A binder for this site on TsaB, a bacterial protein of tRNA threonylcarbamoyladenosine biosynthesis, has to satisfy mixed chemistry. The surface is mostly helical, and its leucine, isoleucine and methionine side chains lie among serines, glutamines and charged groups. Covering the oily atoms releases water favorably, while covering the polar ones costs hydrogen bonds unless the binder replaces them.

The target sequence is: MSIEANSQNTVLALDTCTEMCSVAICHHGQVFSQIQDAPREHSQRLLPMVQDVLEQASLKLSDIDVIAYGRGPGSFTGIRICTSMTQGLALGQELPVIGISTLAAMAQAAIASIQAQQVIAAIDARMGEIYVAQFVNDKGIAKLVGQEQVCAPDHFCCALDKSLPIHICGTGFDAYPELIGNQVLVEAAKYPNAANMLPLAAQGIAANQTTTVDELAPIYLRDTVTWKKLPGRE

The starting design, a 71-residue minibinder, is: GGLTREEAKALQEEVFGQLVLFLAEQLGDVHGLLMRIVKAVRAVIYADIPPSESDEAEDEALVRRYERILQ

Predicted structure:
Amino acid sequence: MSIEANSQNTVLALDTCTEMCSVAICHHGQVFSQIQDAPREHSQRLLPMVQDVLEQASLKLSDIDVIAYGRGPGSFTGIRICTSMTQGLALGQELPVIGISTLAAMAQAAIASIQAQQVIAAIDARMGEIYVAQFVNDKGIAKLVGQEQVCAPDHFCCALDKSLPIHICGTGFDAYPELIGNQVLVEAAKYPNAANMLPLAAQGIAANQTTTVDELAPIYLRDTVTWKKLPGRE
Amino acid sequence: GGLTREEAKALQEEVFGQLVLFLAEQLGDVHGLLMRIVKAVRAVIYADIPPSESDEAEDEALVRRYERILQ
């Protein structure tokens, strides 16, 4: 794998968009990470976890080159915590940032854990809907097929090759078990995890998809388009 | 959506306070950087809350509180 072939970036990844709070660092190809079930405690847990993971890696925040943040979809408050904490850290160290899909991070977990070739990731969006996206394994990296959607479960149309295995993951399948069919749930991929954001961030960095933090605030809302389609409260 | 202004203020103060304390040893131009951080945090947390005439004064007060703590 040569995603980092021409430059070695030290990447700090963080996510609070769903039930879990997670932090990961990739430094010289080595990954350090922590994840906790922290509903309603994300804002209190995230920065202590960042400090803990920095210490595990024997790094300071000043050693980080890029911050990757979970940009959603997910809970409205969770996305705001993740984004505002990223803004603060990035402003403090003048770092570029990159937004990573929570659905893509889940698909990446399925690829990493069981070498899934085709993945449907779904998050319970509440109010009778799911956030859902489809992915293929492109040389070990989750590649989106079509677009991320927010829809009623019965309005989702599979675009993957049904003649080959399709793996599924996420709380959307807990909420709507009729969607499971004969497919295999990947439990290791149920929630977004910052560790699985790292390969996606490396690909985005190589493709020059980082932004400054000043560009993040108003653009972030458009880049998480799925949450604007919610039919009311989460 | 779904945060009241009161909830947004509490969350802004929590996020900003934790960021300031986390960054404390790296802060150079303290006032200028803190004002940039507090405004960036407000823009995200208050994304769907209409601006208030008191926003700037509240941000300045929050920054001054943490400037005293970092003293």

Every structure and every change in binding described here is a computed prediction, and none is a measurement. Each variant makes one swap in the baseline, which is the best binder up to that point.

Binder G1, in the loop that begins the chain, only grazes target F76, R80 and W227. Is the G1E variant affinity-enhancing, affinity-reducing or neutral?

Prediction: Neutral. The glutamate just brushes target F76 and T77. It probably stays in water, where its charge adds little, and the starting design remains the baseline.

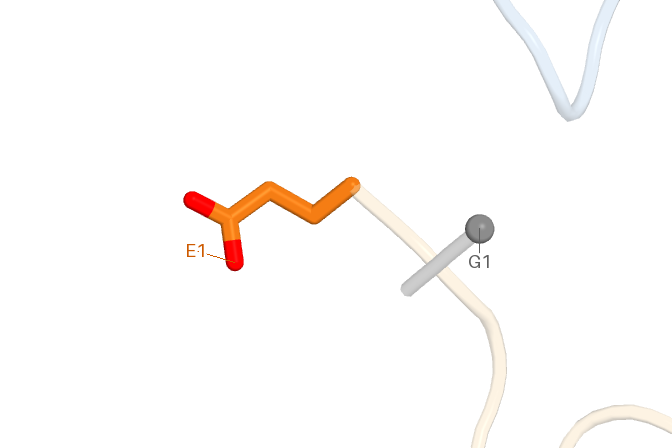
G1E, with the old binder laid onto the new pose, the old residue gray and the new one orange; target residues, blue in the close-ups, are too distant to appear here. Each close-up shows one of several predicted models, with close polar atoms joined by dashes; some don't hold up in repeat predictions, and the text doesn't count them.

In the binder's first helix, L23 rests against target G92. Is binding worse or better with L23K?

Prediction: Neither; it is about the same. The lysine hydrogen-bonds to the backbone of target G88, L89 and L91, and binder R36 gains a salt bridge to target E94. These bonds may only repay the cost of partly burying a charge, and the swap is not kept.

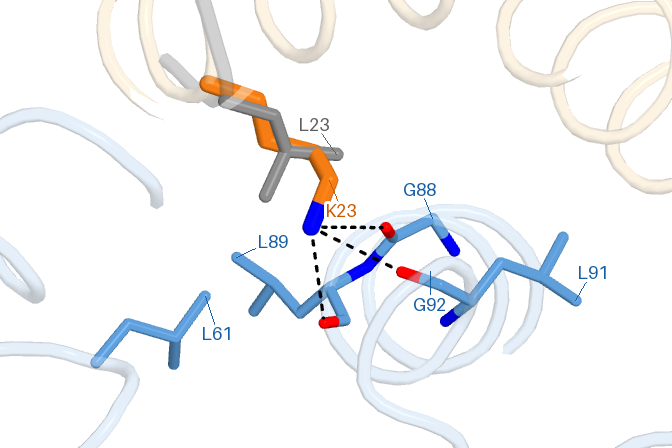
L23K beside target L61, G88, L89, L91 and G92.

Binder I45, in the second helix, hydrogen-bonds through its backbone to target R80. What happens to binding if we go with I45L?

Prediction: Nothing really; it is roughly unchanged. Leucine leans on target R80 in place of that bond, apparently an even trade, so I45 stays.

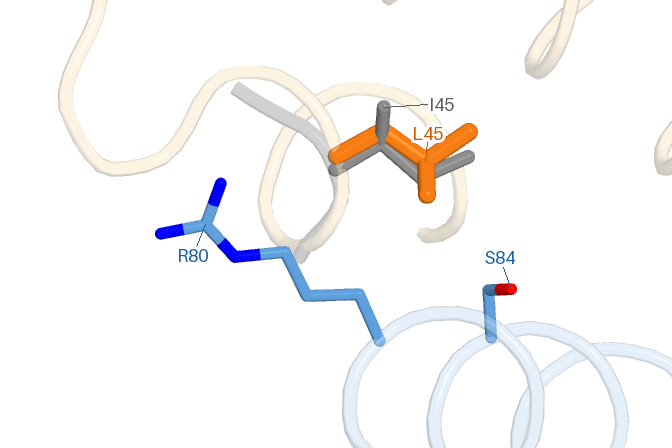
I45L with target R80 and S84.

Binder Q18, in the first helix, makes a hydrogen bond to the backbone of target S43. Would Q18W be a step backward?

Prediction: No, more like standing still. Tryptophan gives up the bond and lies against target Q44 and P48, while binder L33 loses touch with target L91. The newly covered surface may simply offset those losses.

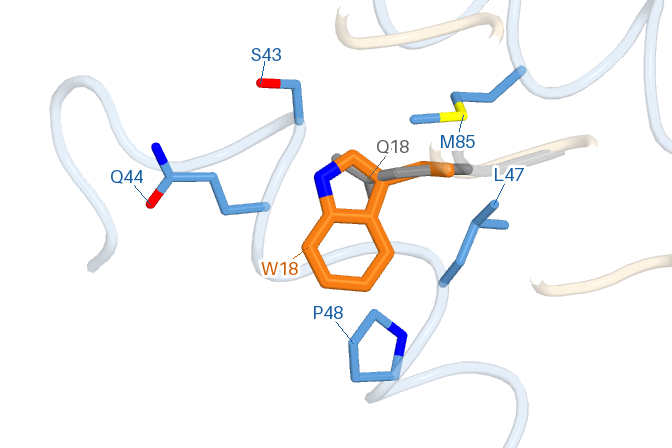
Q18W among target S43, Q44, L47, P48 and M85.

Binder L19, in the first helix, nestles among target L47, M85, G88 and L89. Does L19W enhance affinity, reduce it or leave it alone?

Prediction: Affinity-reducing, by a large margin. The variant has no reliable modelled pose, so its contacts cannot be read. A likely explanation is that leucine already fills this hydrophobic spot and the much larger indole ring holds the helices apart. L19 stays.

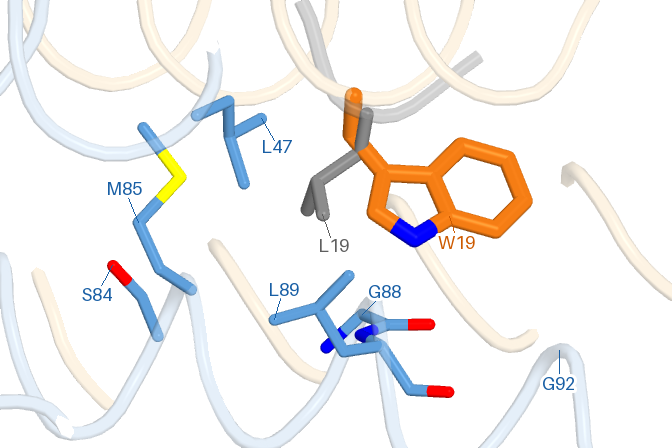
L19W with target L47, S84, M85, G88, L89 and G92.

The Q18L swap replaces the binder glutamine that bonds to the backbone of target S43. Is binding worse or better for it?

Prediction: Neither; essentially unchanged. Leucine contacts target S43 and M85, so a little nonpolar contact seems able to stand in for the hydrogen bond. The baseline holds.

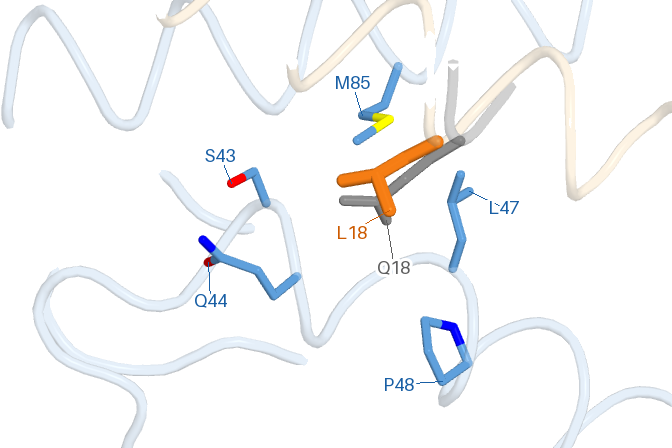
Q18L near target S43, Q44, L47, P48 and M85.

In the binder's second helix, L33 touches target L91 and G92. What happens to binding with L33F?

Prediction: Very little. Phenylalanine keeps only the contact with target G92. Binder I37 also parts from target L91, and binder E14 loses its hydrogen bonds to target S43 and Q44. The contacts do not explain why these losses cost so little, and the swap is set aside.

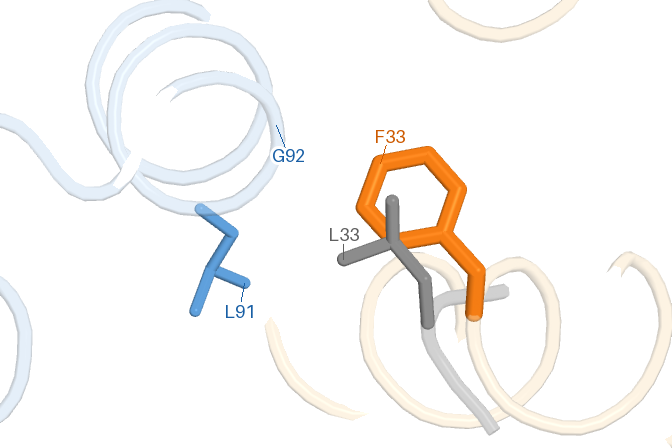
L33F next to target L91 and G92.

Binder F22, in the first helix, sits against target L47, V50, Q51, L61 and L89. Would F22D be a step backward for this binder?

Prediction: Yes, binding worsens greatly. The binder can no longer be placed on the target with confidence. Aspartate removes the ring and offers a charge to a mostly oily patch, which probably cannot compensate for stripping away its water. F22 stays.

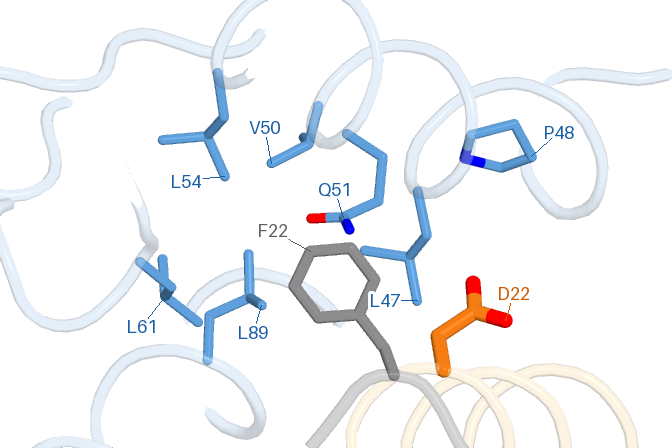
F22D with target L47, P48, V50, Q51, L54, L61 and L89.

Binder V44, in the second helix, contacts target R80, T83 and S84. How should V44Q be classified: affinity-enhancing, affinity-reducing or neutral?

Prediction: Neutral. Glutamine hydrogen-bonds to target T83 and Q87 and also lies against S84. Binder R36 now reaches target L91, and binder P50 and P51 meet target W227. The added contacts bring no predicted gain, perhaps partly because the new hydrogen bonds merely replace bonds to water.

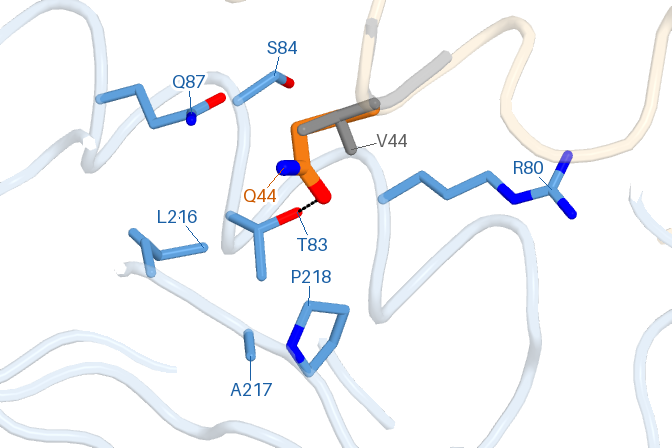
V44Q with target residues including R80, T83, S84 and Q87.

Binder Q26, in the first helix, makes only glancing contact with target L61 and Q93. Is binding worse or better with Q26I?

Prediction: Neither. Isoleucine settles against target G92 and Q93, which may offer too little hydrophobic surface to reward it. The baseline is still the starting design.

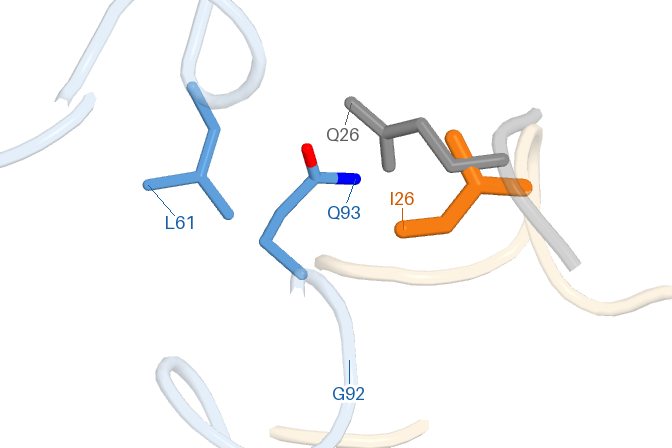
Q26I beside target L61, G92 and Q93.

At the binder's tip, G1 skims target F76, R80 and W227. What happens to binding if we go with G1Y?

Prediction: It stays about where it was. Tyrosine lies against target F76, M127 and W227. Chain ends tend to be mobile, and the cost of pinning this one down may cancel what the ring gains.

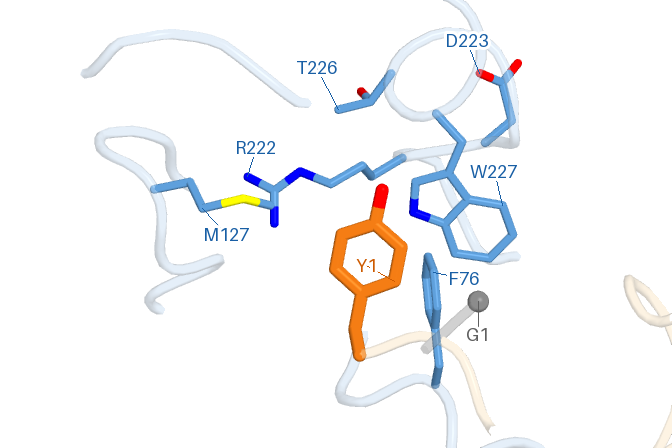
G1Y, with the old binder laid onto the new pose, near target residues including F76, M127 and W227.

Binder V15, in the first helix, touches target M85. Would V15W be a step backward?

Prediction: No, a large step forward. Tryptophan keeps target M85 and also reaches S43, R80, I81 and S84, which suggests that valine leaves useful space unfilled. Contacts shift elsewhere too: binder L23, Q26 and R36 pick up target L89, L61 and L91, respectively, while binder L11, L19 and L33 let go of target I81, L89 and L91. The V15W variant becomes the baseline.

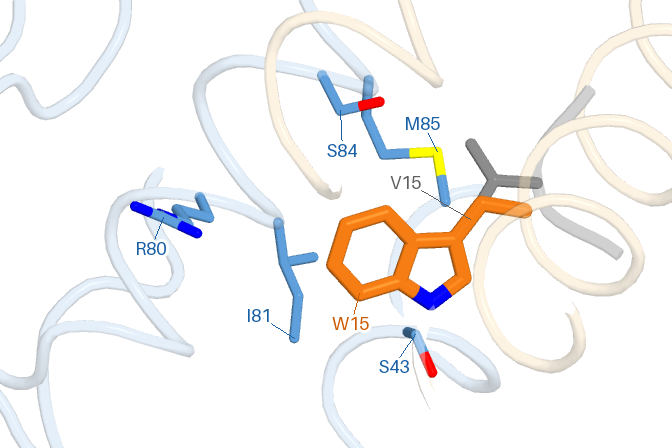
V15W among target S43, R80, I81, S84 and M85.

In this baseline, binder Q26 rests on target L61 and hydrogen-bonds both to its backbone and to target Q51. Is Q26N affinity-enhancing, affinity-reducing or neutral?

Prediction: Affinity-enhancing. Asparagine drops the backbone bond but still bonds to target Q51 and touches L61. Binder L27 now meets target L61, and binder V44 shifts from target S84 to T83. The shorter amide may let the helix sit closer while keeping a bond that isoleucine cannot make. The baseline is now V15W+Q26N.

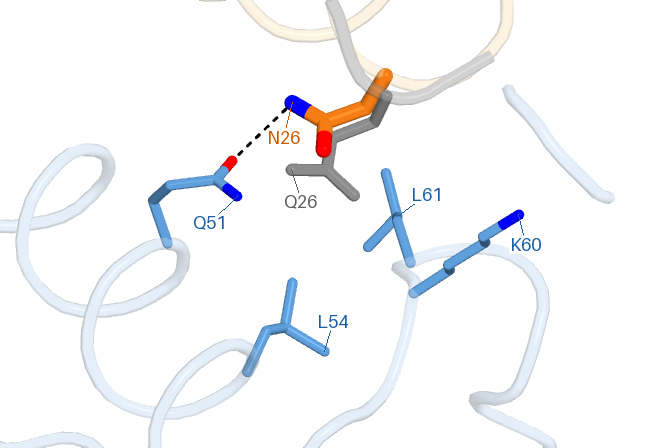
Q26N with target Q51, L54, K60 and L61.

Binder W15 spreads across target S43, R80, I81, S84 and M85. Is binding worse or better with W15I?

Prediction: Better. Isoleucine touches just target I81 and M85, but its neighbors recover: binder L11 regains target I81, binder L19 regains target L89, and binder Q18 bonds to the backbone of target S43. Isoleucine plausibly fills more space than valine without displacing nearby side chains as tryptophan may. Written against the start, the baseline becomes V15I+Q26N.

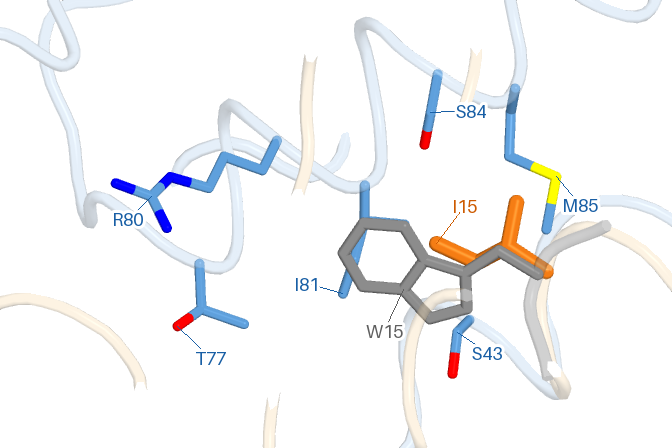
W15I among target S43, T77, R80, I81, S84 and M85.

With binder Q18 bonded to the backbone of target S43, what happens to binding if we go with Q18E?

Prediction: Nothing much. Glutamate loses the bond and only brushes target S43, L47 and M85. The bond seems to be worth little, and the charge can probably remain hydrated. The baseline keeps Q18.

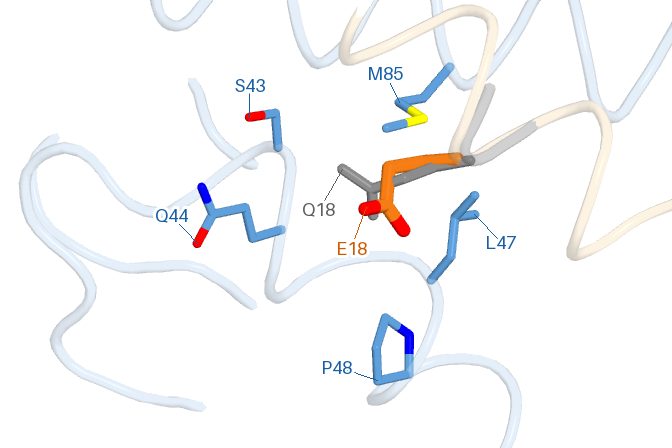
Q18E near target S43, Q44, L47, P48 and M85.

Binder L23 now lies against target L89. Would L23T be a step backward for this binder?

Prediction: Yes, a long one. Threonine scarcely reaches target L61, G88 and L89. Binder N26 loses its hold on target Q51 and L61, and binder L27 also leaves target L61, although binder L33 regains target L91. Since lysine is tolerated here, albeit on an earlier baseline, the trouble may be threonine's short, beta-branched shape more than its polarity. L23 stays.

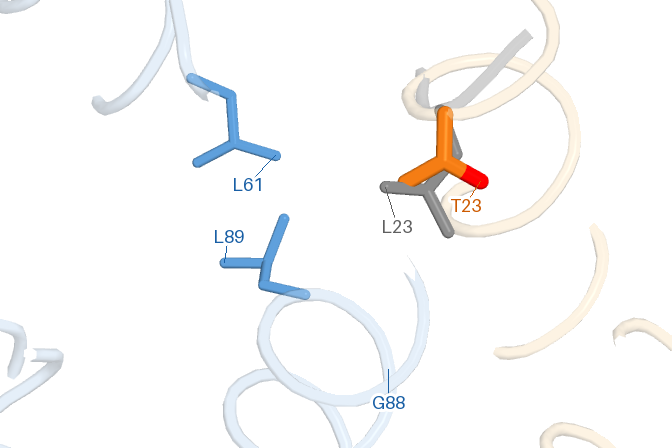
L23T beside target L61, G88 and L89.

The ring of binder F22 still covers target L47, V50, Q51, L61 and L89. Does F22Q count as affinity-enhancing, affinity-reducing or neutral?

Prediction: Strongly affinity-reducing. Glutamine hydrogen-bonds to target Q51 but loses the ring's hydrophobic contacts. Binder N26 parts from target Q51 and L61, and binder L27 from target L61, while binder L23 gains target G92. Because an uncharged amide and aspartate both fare badly, the missing nonpolar bulk is the likely common cause. The swap is dropped.

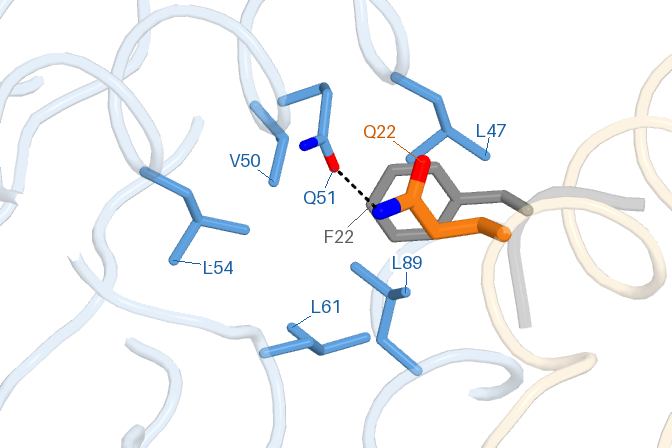
F22Q with target L47, V50, Q51, L54, L61 and L89.

The Q18M swap puts a flexible thioether where the binder's glutamine bonds to the backbone of target S43. Is binding worse or better?

Prediction: Neither; roughly unchanged. Methionine lies along target S43 and Q44 and is not carried forward. Like the other swaps at this position, it suggests a partly exposed spot where quite different side chains serve about equally.

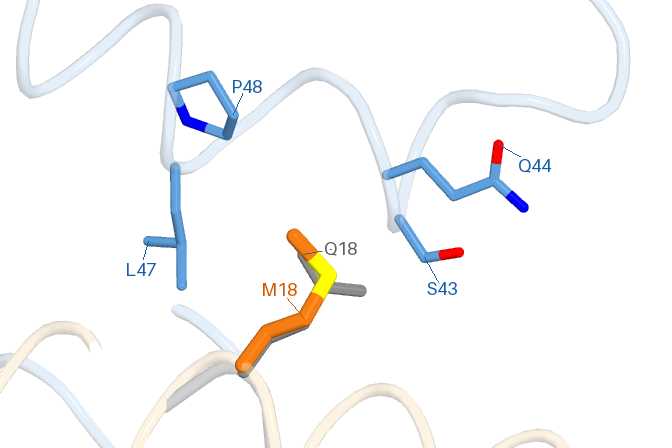
Q18M near target S43, Q44, L47 and P48.

The best design overall is V15I+Q26N, which has a confidently modelled interface and is predicted to bind far better than the start. Its sequence is: GGLTREEAKALQEEIFGQLVLFLAENLGDVHGLLMRIVKAVRAVIYADIPPSESDEAEDEALVRRYERILQ

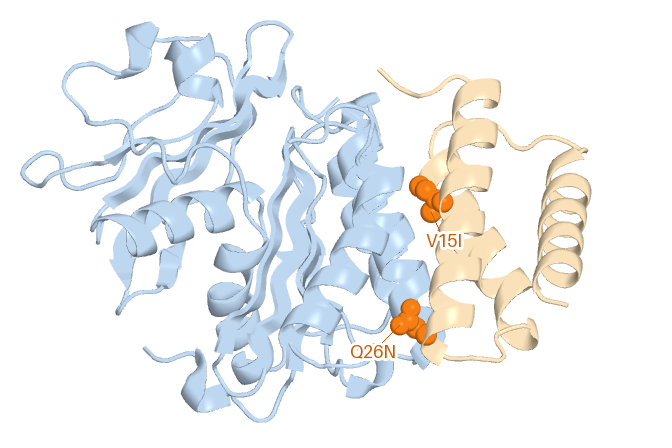
The whole final complex, with the target pale blue, the binder pale orange and the side chains that differ from the start shown as orange spheres.

What, then, does this target want from a binder? The predictions favor a well-fitted hydrophobic stripe along the binder's first helix. Binder F22 supplies a large nonpolar ring to target L47, V50, L61 and L89, and binder L19 fits a leucine-sized space by target M85 and G88. At binder position 15, facing target I81 and M85, tryptophan beats valine and isoleucine beats tryptophan. Binder position 23 appears to need the reach of leucine or lysine, and position 26 does best with asparagine, bonded to target Q51.

Around that stripe, the final model has binder E14 bonded to target S43 and Q44, binder A40, V41 and V44 along the target helix from R80 to Q87, and salt bridges from binder R36 and D48 to target E94 and R80. The individual worth of these contacts is largely untested, and the swaps tried at binder positions 1, 18, 33, 44 and 45 leave predicted binding about the same.

The predictions argue against a polar or charged replacement for binder F22, a ring as bulky as tryptophan at 19, and a short polar residue like threonine at 23. They favor side chains that fill the target's hydrophobic surface while leaving their neighbors' contacts intact.